# Nanobody substitutions against a Clostridium perfringens transcriptional regulator

The surface covered by this nanobody, on a transcriptional regulator from Clostridium perfringens, consisted mostly of β-strands and their neighbouring loops, with hydrophobic side chains lying among lysines and polar residues. All structures and binding outcomes here were computed, with no experimental measurements behind them.

Target sequence: EMLEKDGLIILGKSEQRGRKRSIHIIDLNKKIKKNVSEETIKNLIKFSKKQVNTNNDVFPKKVTNDYIVAVDNIFPDDIIIVEKVNSLEKDSIGLLLFENRTFIKKIFSDYEKVYDTDPIVLGKIIGVYRDFF

Starting nanobody: EVQLVESGGGLVQPGGSLTLSCAASGFLVSEWYSAWYRQAPGKKRELVAGILWLGALHYMDSVKGRFTISRDNAKNSVYLQMNSLRAEDTAVYYCATLDLLLDEDIWVWGQGTLVTVSS

Here is the predicted structure of the unmutated complex.
Amino acid sequence: EMLEKDGLIILGKSEQRGRKRSIHIIDLNKKIKKNVSEETIKNLIKFSKKQVNTNNDVFPKKVTNDYIVAVDNIFPDDIIIVEKVNSLEKDSIGLLLFENRTFIKKIFSDYEKVYDTDPIVLGKIIGVYRDFF
Amino acid sequence: EVQLVESGGGLVQPGGSLTLSCAASGFLVSEWYSAWYRQAPGKKRELVAGILWLGALHYMDSVKGRFTISRDNAKNSVYLQMNSLRAEDTAVYYCATLDLLLDEDIWVWGQGTLVTVSS
């Protein structure tokens, strides 16, 4: 109900044994949404926390052009929903800090040997919102 | 206004110890990523140690086992305990925080405190 009123599109990922799929919400009313309201962001956070079943703190972040994005489905101006975590599981998508640059990257078991220094985990990306205006 | 004020730098002999302090105002250190950076003459500023908002710690390899970053939420302060100091630790040390606002990444830096390790 709330998501239909807002005309929001939420892309998320479920890790439960392939039984859940990403949730996609089509913007039903393009003309209403020029800017994402604070209320809409609060609802996205609440929805995202519920979908991944977390009590951790979560914050929204707009992807800027200076982010290095190494995943196929996140773009500049997307709003990512980030869960505050100290570490990332295999196959999760992380928001990472490396040499003062911000990366969005999926974590694989083999990738630690590629880095000369470990990246700093800023959080785990648990949702993406994109406005199609 | 967000501010960071470092203190505790000075002259110390090799093998000695110092504690650097970073007092924050205008925000809570428990909600932000905090770090110590250093810059030696003629070199680039480099990350020394960091503490994430959930308490996870990060250190550069050359200081692991010698330096300890910590946070005191009641005093709204971040510390760097430096032990077994070496001449190559001589640098200006900066406290820094990163806030990830919706539209902007904000880094706040202190003015720095000089650490000199010399005989």
């Amino acid at each position: 109900e709330m998501l239909e009123k807002d005309g929001l599109i939420i892309l998320g990922k479920s890790e439960q044994r392939g039984r859940k799929r990403s949730i996609h919400i089509i913007d039903l009313n393009k003309k209403i949404k020029k800017n994402v309201s604070e209320e809409t962001i609060k609802n996205l956070i609440k929805f995202s926390k519920k979908q991944v079943n977390t009590n951790n703190d979560v914050f929204p972040k707009k992807v800027t052009n200076d982010y290095i994005v190494a995943v196929d489905n996140i773009f500049p101006d997307d709003i990512i929903i980030v869960e505050k975590v100290n570490s990332l599981e295999k196959d999760s998508i992380g928001l990472l800090l490396f040499e003062n640059r911000t990366f969005i990257k999926k974590i694989f078991s083999d990738y630690e040997k590629v880095y000369d220094t470990d990246p700093i985990v800023l959080g785990k990306i648990i949702g993406v919102y994109r406005d199609f205006f | 206004e967000v501010q960071l004020v470092e203190s505790g730098g000075g002259l110390v002999q090799p093998g000695g110890s110092l504690t650097l302090s970073c007092a924050a105002s205008g925000f809570l250190v428990s909600e932000w990523y905090s770090a110590w950076y250093r810059q030696a003459p003629g070199k680039k500023r480099e990350l020394v140690a960091g503490i994430l908002w959930l308490g996870a710690l990060h250190y550069m390899d050359s200081v692991k086992g010698r330096f300890t970053i910590s946070r005191d939420n009641a005093k709204n302060s971040v510390y760097l305990q430096m032990n077994s100091l070496r001449a190559e630790d001589t640098a200006v040390y900066y406290c820094a925080t990163l806030d990830l606002l919706l539209d902007e990444d904000i880094w706040v830096w202190g003015q720095g405190t000089l650490v000199t390790v010399s005989s």

Residues are numbered sequentially along each chain, not by an antibody scheme. In the starting model, CDR1 and CDR2 lay over target Leu97, Ile120 and the stretch from Lys84 to Asn86, while CDR3 reached across Phe59 to Lys62. Each candidate was built on the best design so far, called the reference, and compared with it.

1. The first candidate carried Y33F in CDR1, where the tyrosine had rested against target Leu97 and Ile120. With Y33F, predicted binding came out stronger than for the starting design, and this became the reference. Phe33 kept both contacts, the pose shifted, and binder Leu47 reached target Ile120. A ring without a hydroxyl probably suited these aliphatic neighbours better.

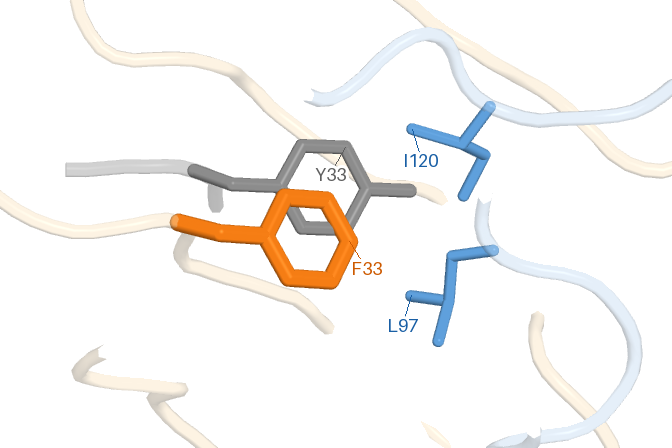
Y33F beside target Leu97 and Ile120, with the old side chain gray, the new one orange and target residues blue. Each close-up shows one of several predicted models, with close polar atoms joined by dashes; the description keeps to bonds found in a majority of the models.

2. E31D/D105G changed a CDR1 glutamate that grazed target Lys84 and a CDR3 aspartate that formed a salt bridge with target Lys61 and both touched and hydrogen-bonded to Tyr67. As long as this pair was included, the binder was expected to underperform the reference by a wide margin. No reliable pose emerged. Losing the polar contacts of Asp105, along with glycine's added flexibility, seemed the likelier cause, but neither substitution was tested alone.

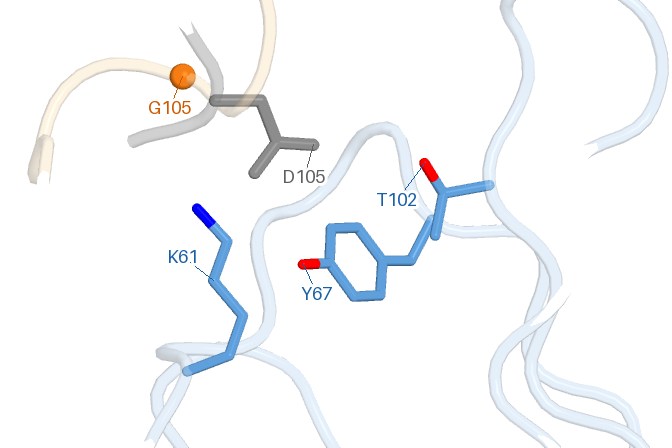
D105G with target Lys61, Tyr67 and Thr102.

3. W53Q/L100W replaced a CDR2 tryptophan lying against target Phe59, Lys84 and Leu122, and a CDR3 leucine that also met Phe59. On this prediction, the pair would make binding far weaker, so the reference stood. The binder could not be placed with confidence. A tryptophan at position 100 may have been too bulky beside target Phe59, although the change at 53 could also have contributed.

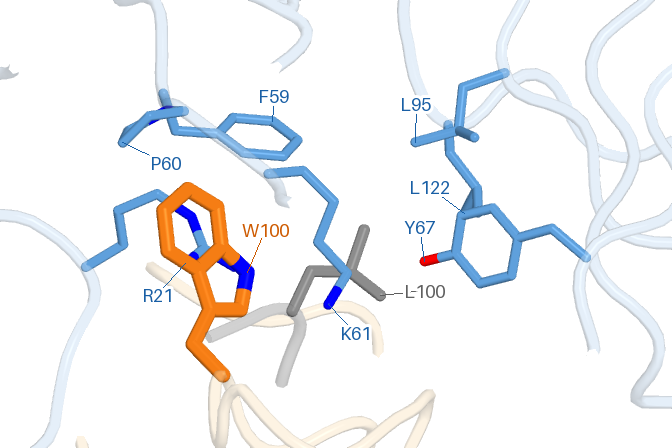
L100W, laid onto the earlier design's pose, among target residues including Phe59, Lys61, Leu95 and Leu122.

4. L52V shortened a CDR2 side chain that sat against target Ile120. The takeaway for L52V was that predicted binding improved, and it was carried forward. Val52 only brushed target Ile120, Val121 and Leu122, but binder Leu47 gained a backbone hydrogen bond with target Glu99, and binder Lys64 a salt bridge with target Asp118. The smaller residue may have let the framework settle more favorably.

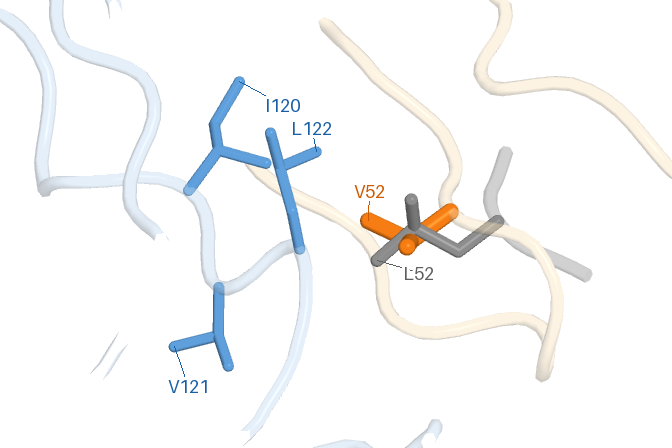
L52V with target Ile120, Val121 and Leu122.

5. W53A removed the indole that contacted target Phe59, Lys84 and Leu122. Against the target, this candidate was predicted to perform worse than the reference, and it was dropped. Ala53 retained only Lys84. New backbone hydrogen bonds linked binder Glu31 to target Lys84 and binder Leu54 and Ala56 to target Asn86, while Leu54 lost its packing there and binder Lys64 its salt bridge. In this background, the gains apparently did not cover the losses.

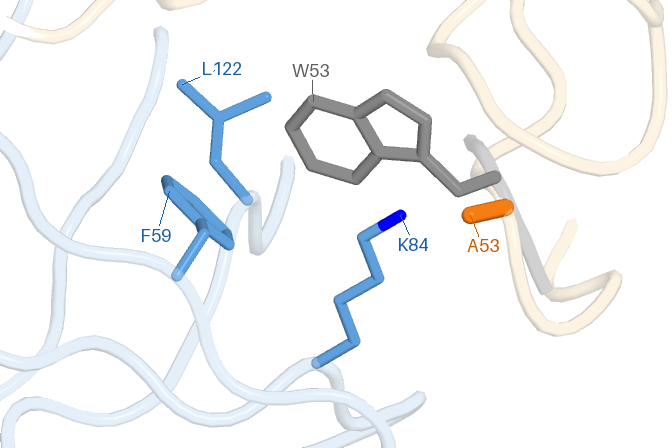
W53A with target Phe59, Lys84 and Leu122.

6. D99T/L101E altered two CDR3 residues: Asp99, salt-bridged to target Arg21, and Leu101, whose backbone hydrogen-bonded to target Lys61. Computed affinity following these substitutions was roughly maintained, and the reference stayed. Thr99 had no steady partner, while Glu101 kept the backbone bond, which needs no particular side chain. The pose shifted, binder Tyr37 traded a hydrogen bond with target Glu99 for one with Asn100, and binder Leu47 and Asp61 lost their links to target Glu99 and Lys113, respectively. The Arg21 salt bridge appeared dispensable.

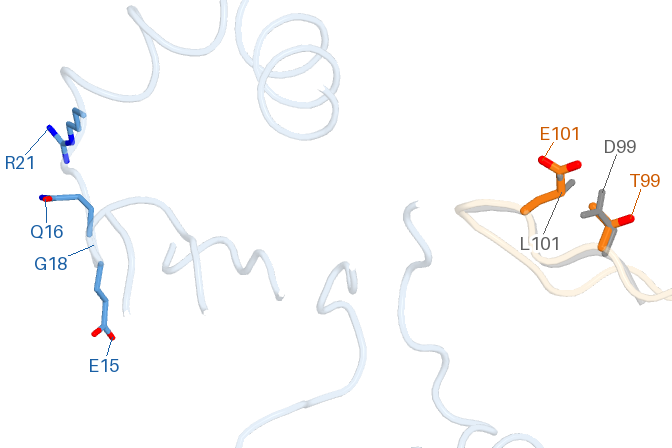
D99T/L101E with target Glu15, Gln16, Gly18 and Arg21.

7. A56Y/Y59R changed CDR2, where the alanine sat against target Asn86 and the tyrosine skimmed target Thr117. With this pair, modelled binding came out weaker than for the reference, which was retained. Tyr56 made only glancing contact with Asn86, as did Arg59 with target Asp116. In the shifted pose binder Trp32 reached target Phe59, but the framework lost its polar links to target Glu99 and Lys113. Tyrosine may have fitted poorly where alanine had been, though its effect could not be separated from the arginine's.

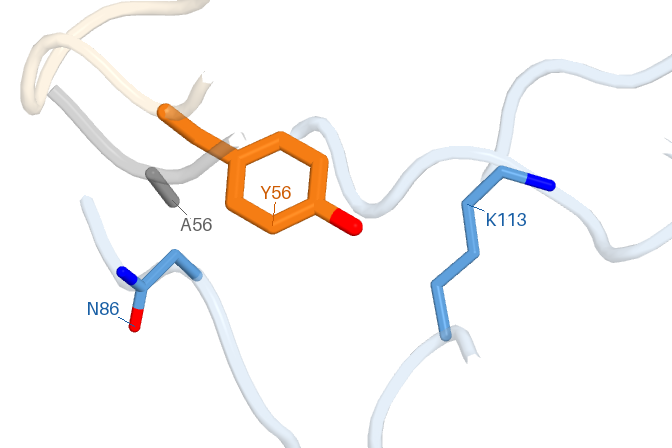
A56Y with target Asn86 and Lys113.

8. L100E/L101S made two CDR3 leucines polar, the first having touched target Phe59 and the second having bonded through its backbone to target Lys61. As long as both were included, the binder was predicted to fall far short of the reference. There was no trustworthy pose to inspect. The cost of placing a carboxylate against the hydrophobic surface at Phe59 was a plausible explanation, though the serine may have contributed.

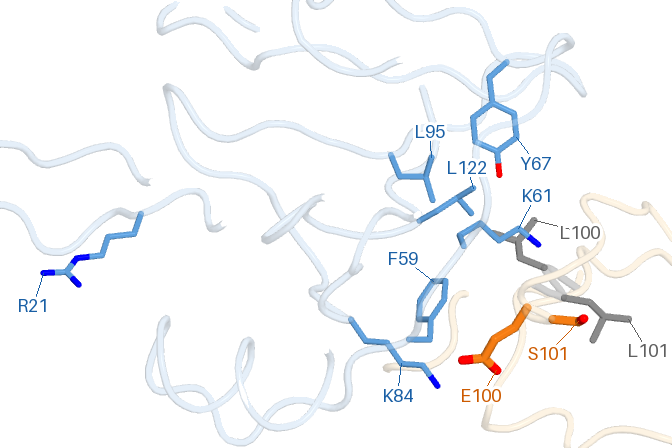
L100E/L101S among target residues including Phe59, Lys61, Leu95 and Leu122.

9. W53S/D99L replaced the tryptophan spanning target Phe59, Lys84 and Leu122, and the aspartate paired with target Arg21. On this prediction, the pair would make binding stronger, and the candidate became the reference. Ser53 touched only Lys84, and Leu99 had no persistent target contact. Binder Phe33 reached target Leu122, and binder Glu31 and Tyr37 gained hydrogen bonds to target Lys84 and Asn100, respectively. The bonds to target Glu99 disappeared, as did the packing of binder Leu54 against Asn86. These contacts did not readily explain the gain: alanine at 53 had also kept only Lys84 yet fared worse, so the serine, the leucine or their combination could have been responsible.

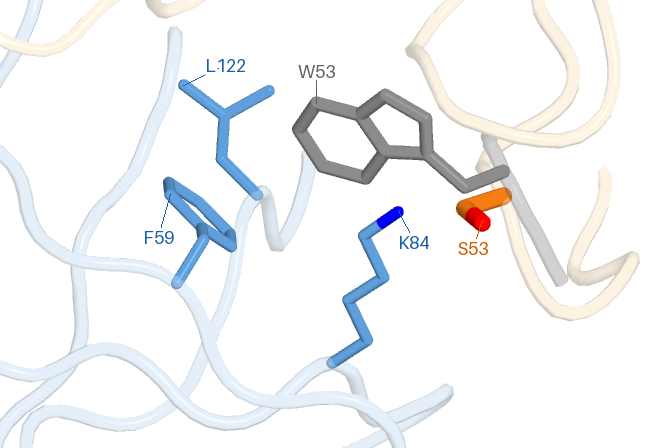
W53S with target Phe59, Lys84 and Leu122.

10. D103E lengthened the CDR3 acid that formed a salt bridge with target Lys62. The takeaway here was that predicted binding held steady, leaving the reference unchanged. Glu103 made the same bridge, presumably because the flexible lysine could accommodate an extra methylene.

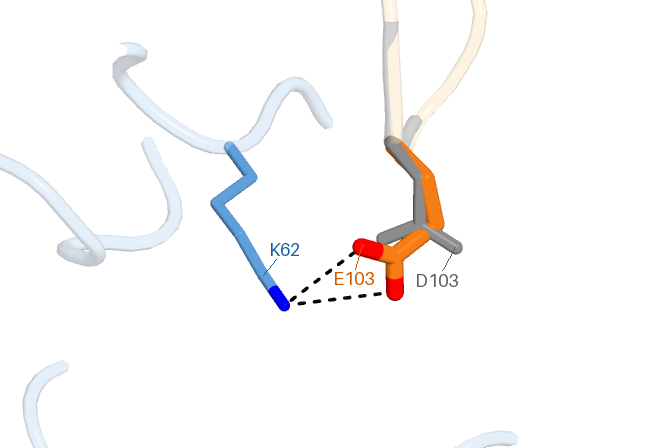
D103E with target Lys62.

11. H58S removed a CDR2 ring that leaned on target Ile120. Against the target, this candidate performed on par with the reference in the prediction, and was not carried forward. Ser58 scarcely reached Ile120, suggesting that the histidine's contact had added little.

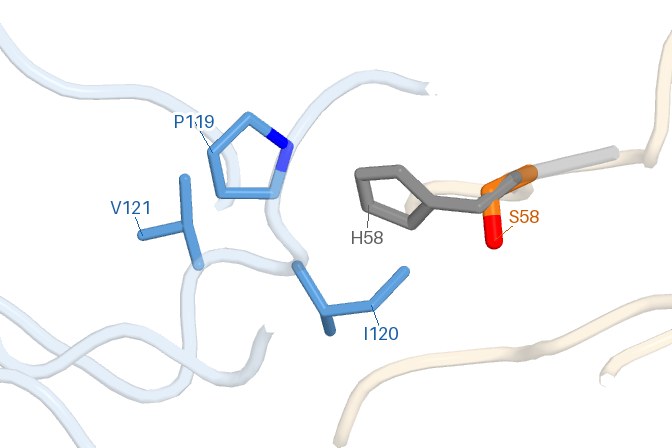
H58S with target Pro119, Ile120 and Val121.

12. L100Y/L101Y put two aromatic rings into CDR3, where Leu100 now contacted target Phe59 and Leu122 and Leu101 still made its backbone bond to target Lys61. Predicted affinity following this pair decreased sharply relative to the reference, which stood. Tyr100 touched target Phe59, Lys61 and Leu122, while Tyr101 met target Pro60 and lost the backbone bond. The pose shifted: binder Leu98 moved from target Leu122 to Leu97, binder Leu102 left target Ile79, and binder Leu54 lost its bond to target Asn86, although binder Trp107 reached target Asn100. Together, the larger rings probably pushed the loop out of its seat.

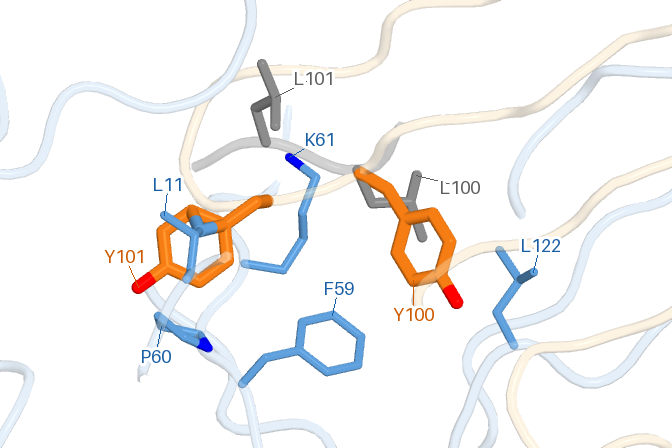
L100Y/L101Y, with the old binder laid onto the new pose, near target Phe59, Pro60, Lys61 and Leu122.

13. L101M changed only the CDR3 leucine whose backbone bonded to target Lys61. With L101M, computed binding came out about equal to the reference, and leucine was kept. Met101 preserved the bond, as glutamate had, consistent with a position that worked mainly through its backbone.

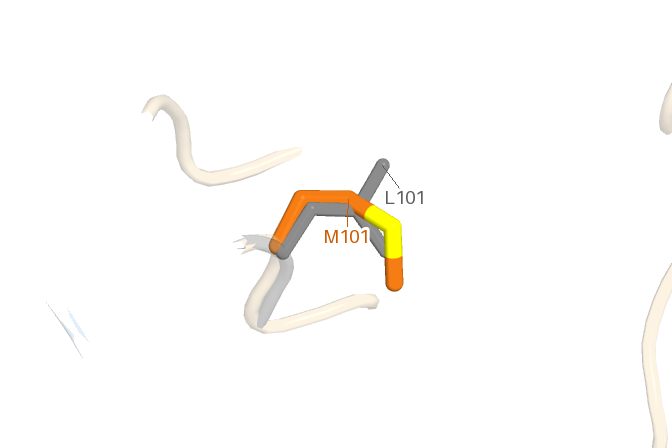
L101M, with no target residue close enough to be drawn.

14. D103T removed the CDR3 charge paired with target Lys62. With this substitution included, the binder was expected to track the reference closely, and aspartate was retained. Thr103 lay against Lys62 without a salt bridge, and binder Leu102 lost contact with target Ile79. The charge pair probably contributed little net energy, as is common when water competes for both partners.

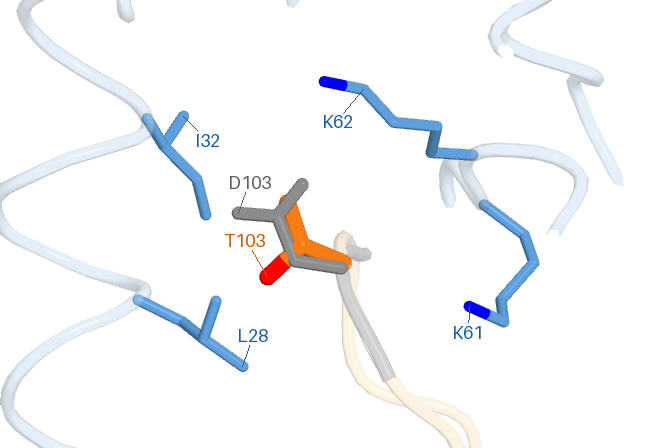
D103T, with the old binder laid onto the new pose, near target Leu28, Ile32, Lys61 and Lys62.

15. L54Y enlarged a CDR2 leucine that rested on target Lys84 and Val85 and made a backbone hydrogen bond to Asn86. On this prediction, L54Y would make binding weaker, so it was not kept. Tyr54 touched all three and hydrogen-bonded to the backbone of target Val85 and Val121. However, binder Ala56 lost both its bond and its packing with Asn86, and binder Leu98 left target Leu122. Accommodating the ring apparently cost more than its new bonds returned.

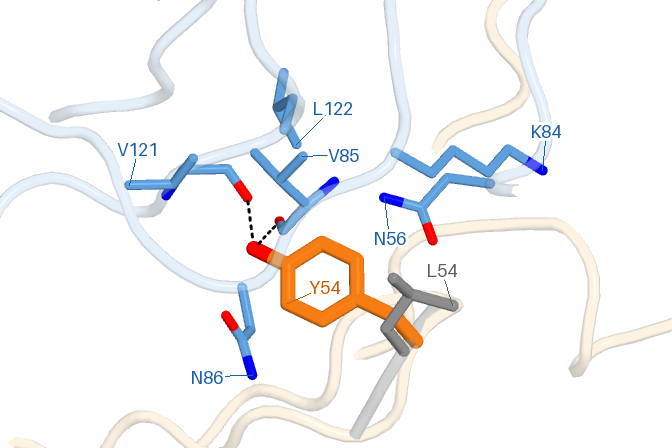
L54Y among target residues including Lys84, Val85, Asn86 and Val121.

The best design overall was candidate 9, carrying Y33F/L52V/W53S/D99L. It had a confidently modelled interface and was predicted to bind far better than the starting nanobody.

Final sequence: EVQLVESGGGLVQPGGSLTLSCAASGFLVSEWFSAWYRQAPGKKRELVAGIVSLGALHYMDSVKGRFTISRDNAKNSVYLQMNSLRAEDTAVYYCATLLLLLDEDIWVWGQGTLVTVSS

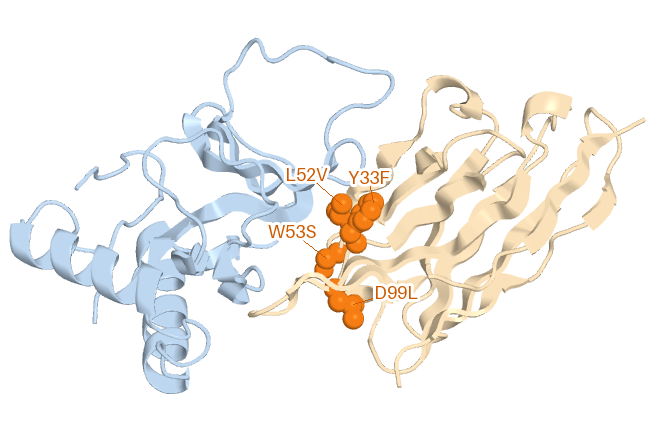
The final complex, with the target pale blue, the binder pale orange and the side chains of Y33F/L52V/W53S/D99L as orange spheres.

The predictions favored hydrophobic cover for target Phe59, Leu97, Ile120 and Leu122, supplied largely by binder Phe33, Leu98, Leu100 and Trp107. Alongside it, the backbones of binder residues 101 and 102 bonded to the target's Lys61–Lys62 segment, and Leu102 lay against target Pro60 and Ile79. Binder Asp105 engaged target Lys61 and Tyr67 and looked worth keeping, though it was changed only in a pair.

In the binder's first two CDRs, the predictions preferred phenylalanine to tyrosine at 33, and modest side chains in CDR2: valine at 52, leucine at 54 and alanine at 56. Serine at 53 was favored together with leucine at 99, whereas alanine at 53 alone was not. Position 58 tolerated serine, 101 methionine, and 103 glutamate or threonine. The changes to avoid were tyrosine at 54 and, on the evidence of paired substitutions only, tyrosine at 56, glycine at 105, and an acidic or large aromatic residue in place of Leu100.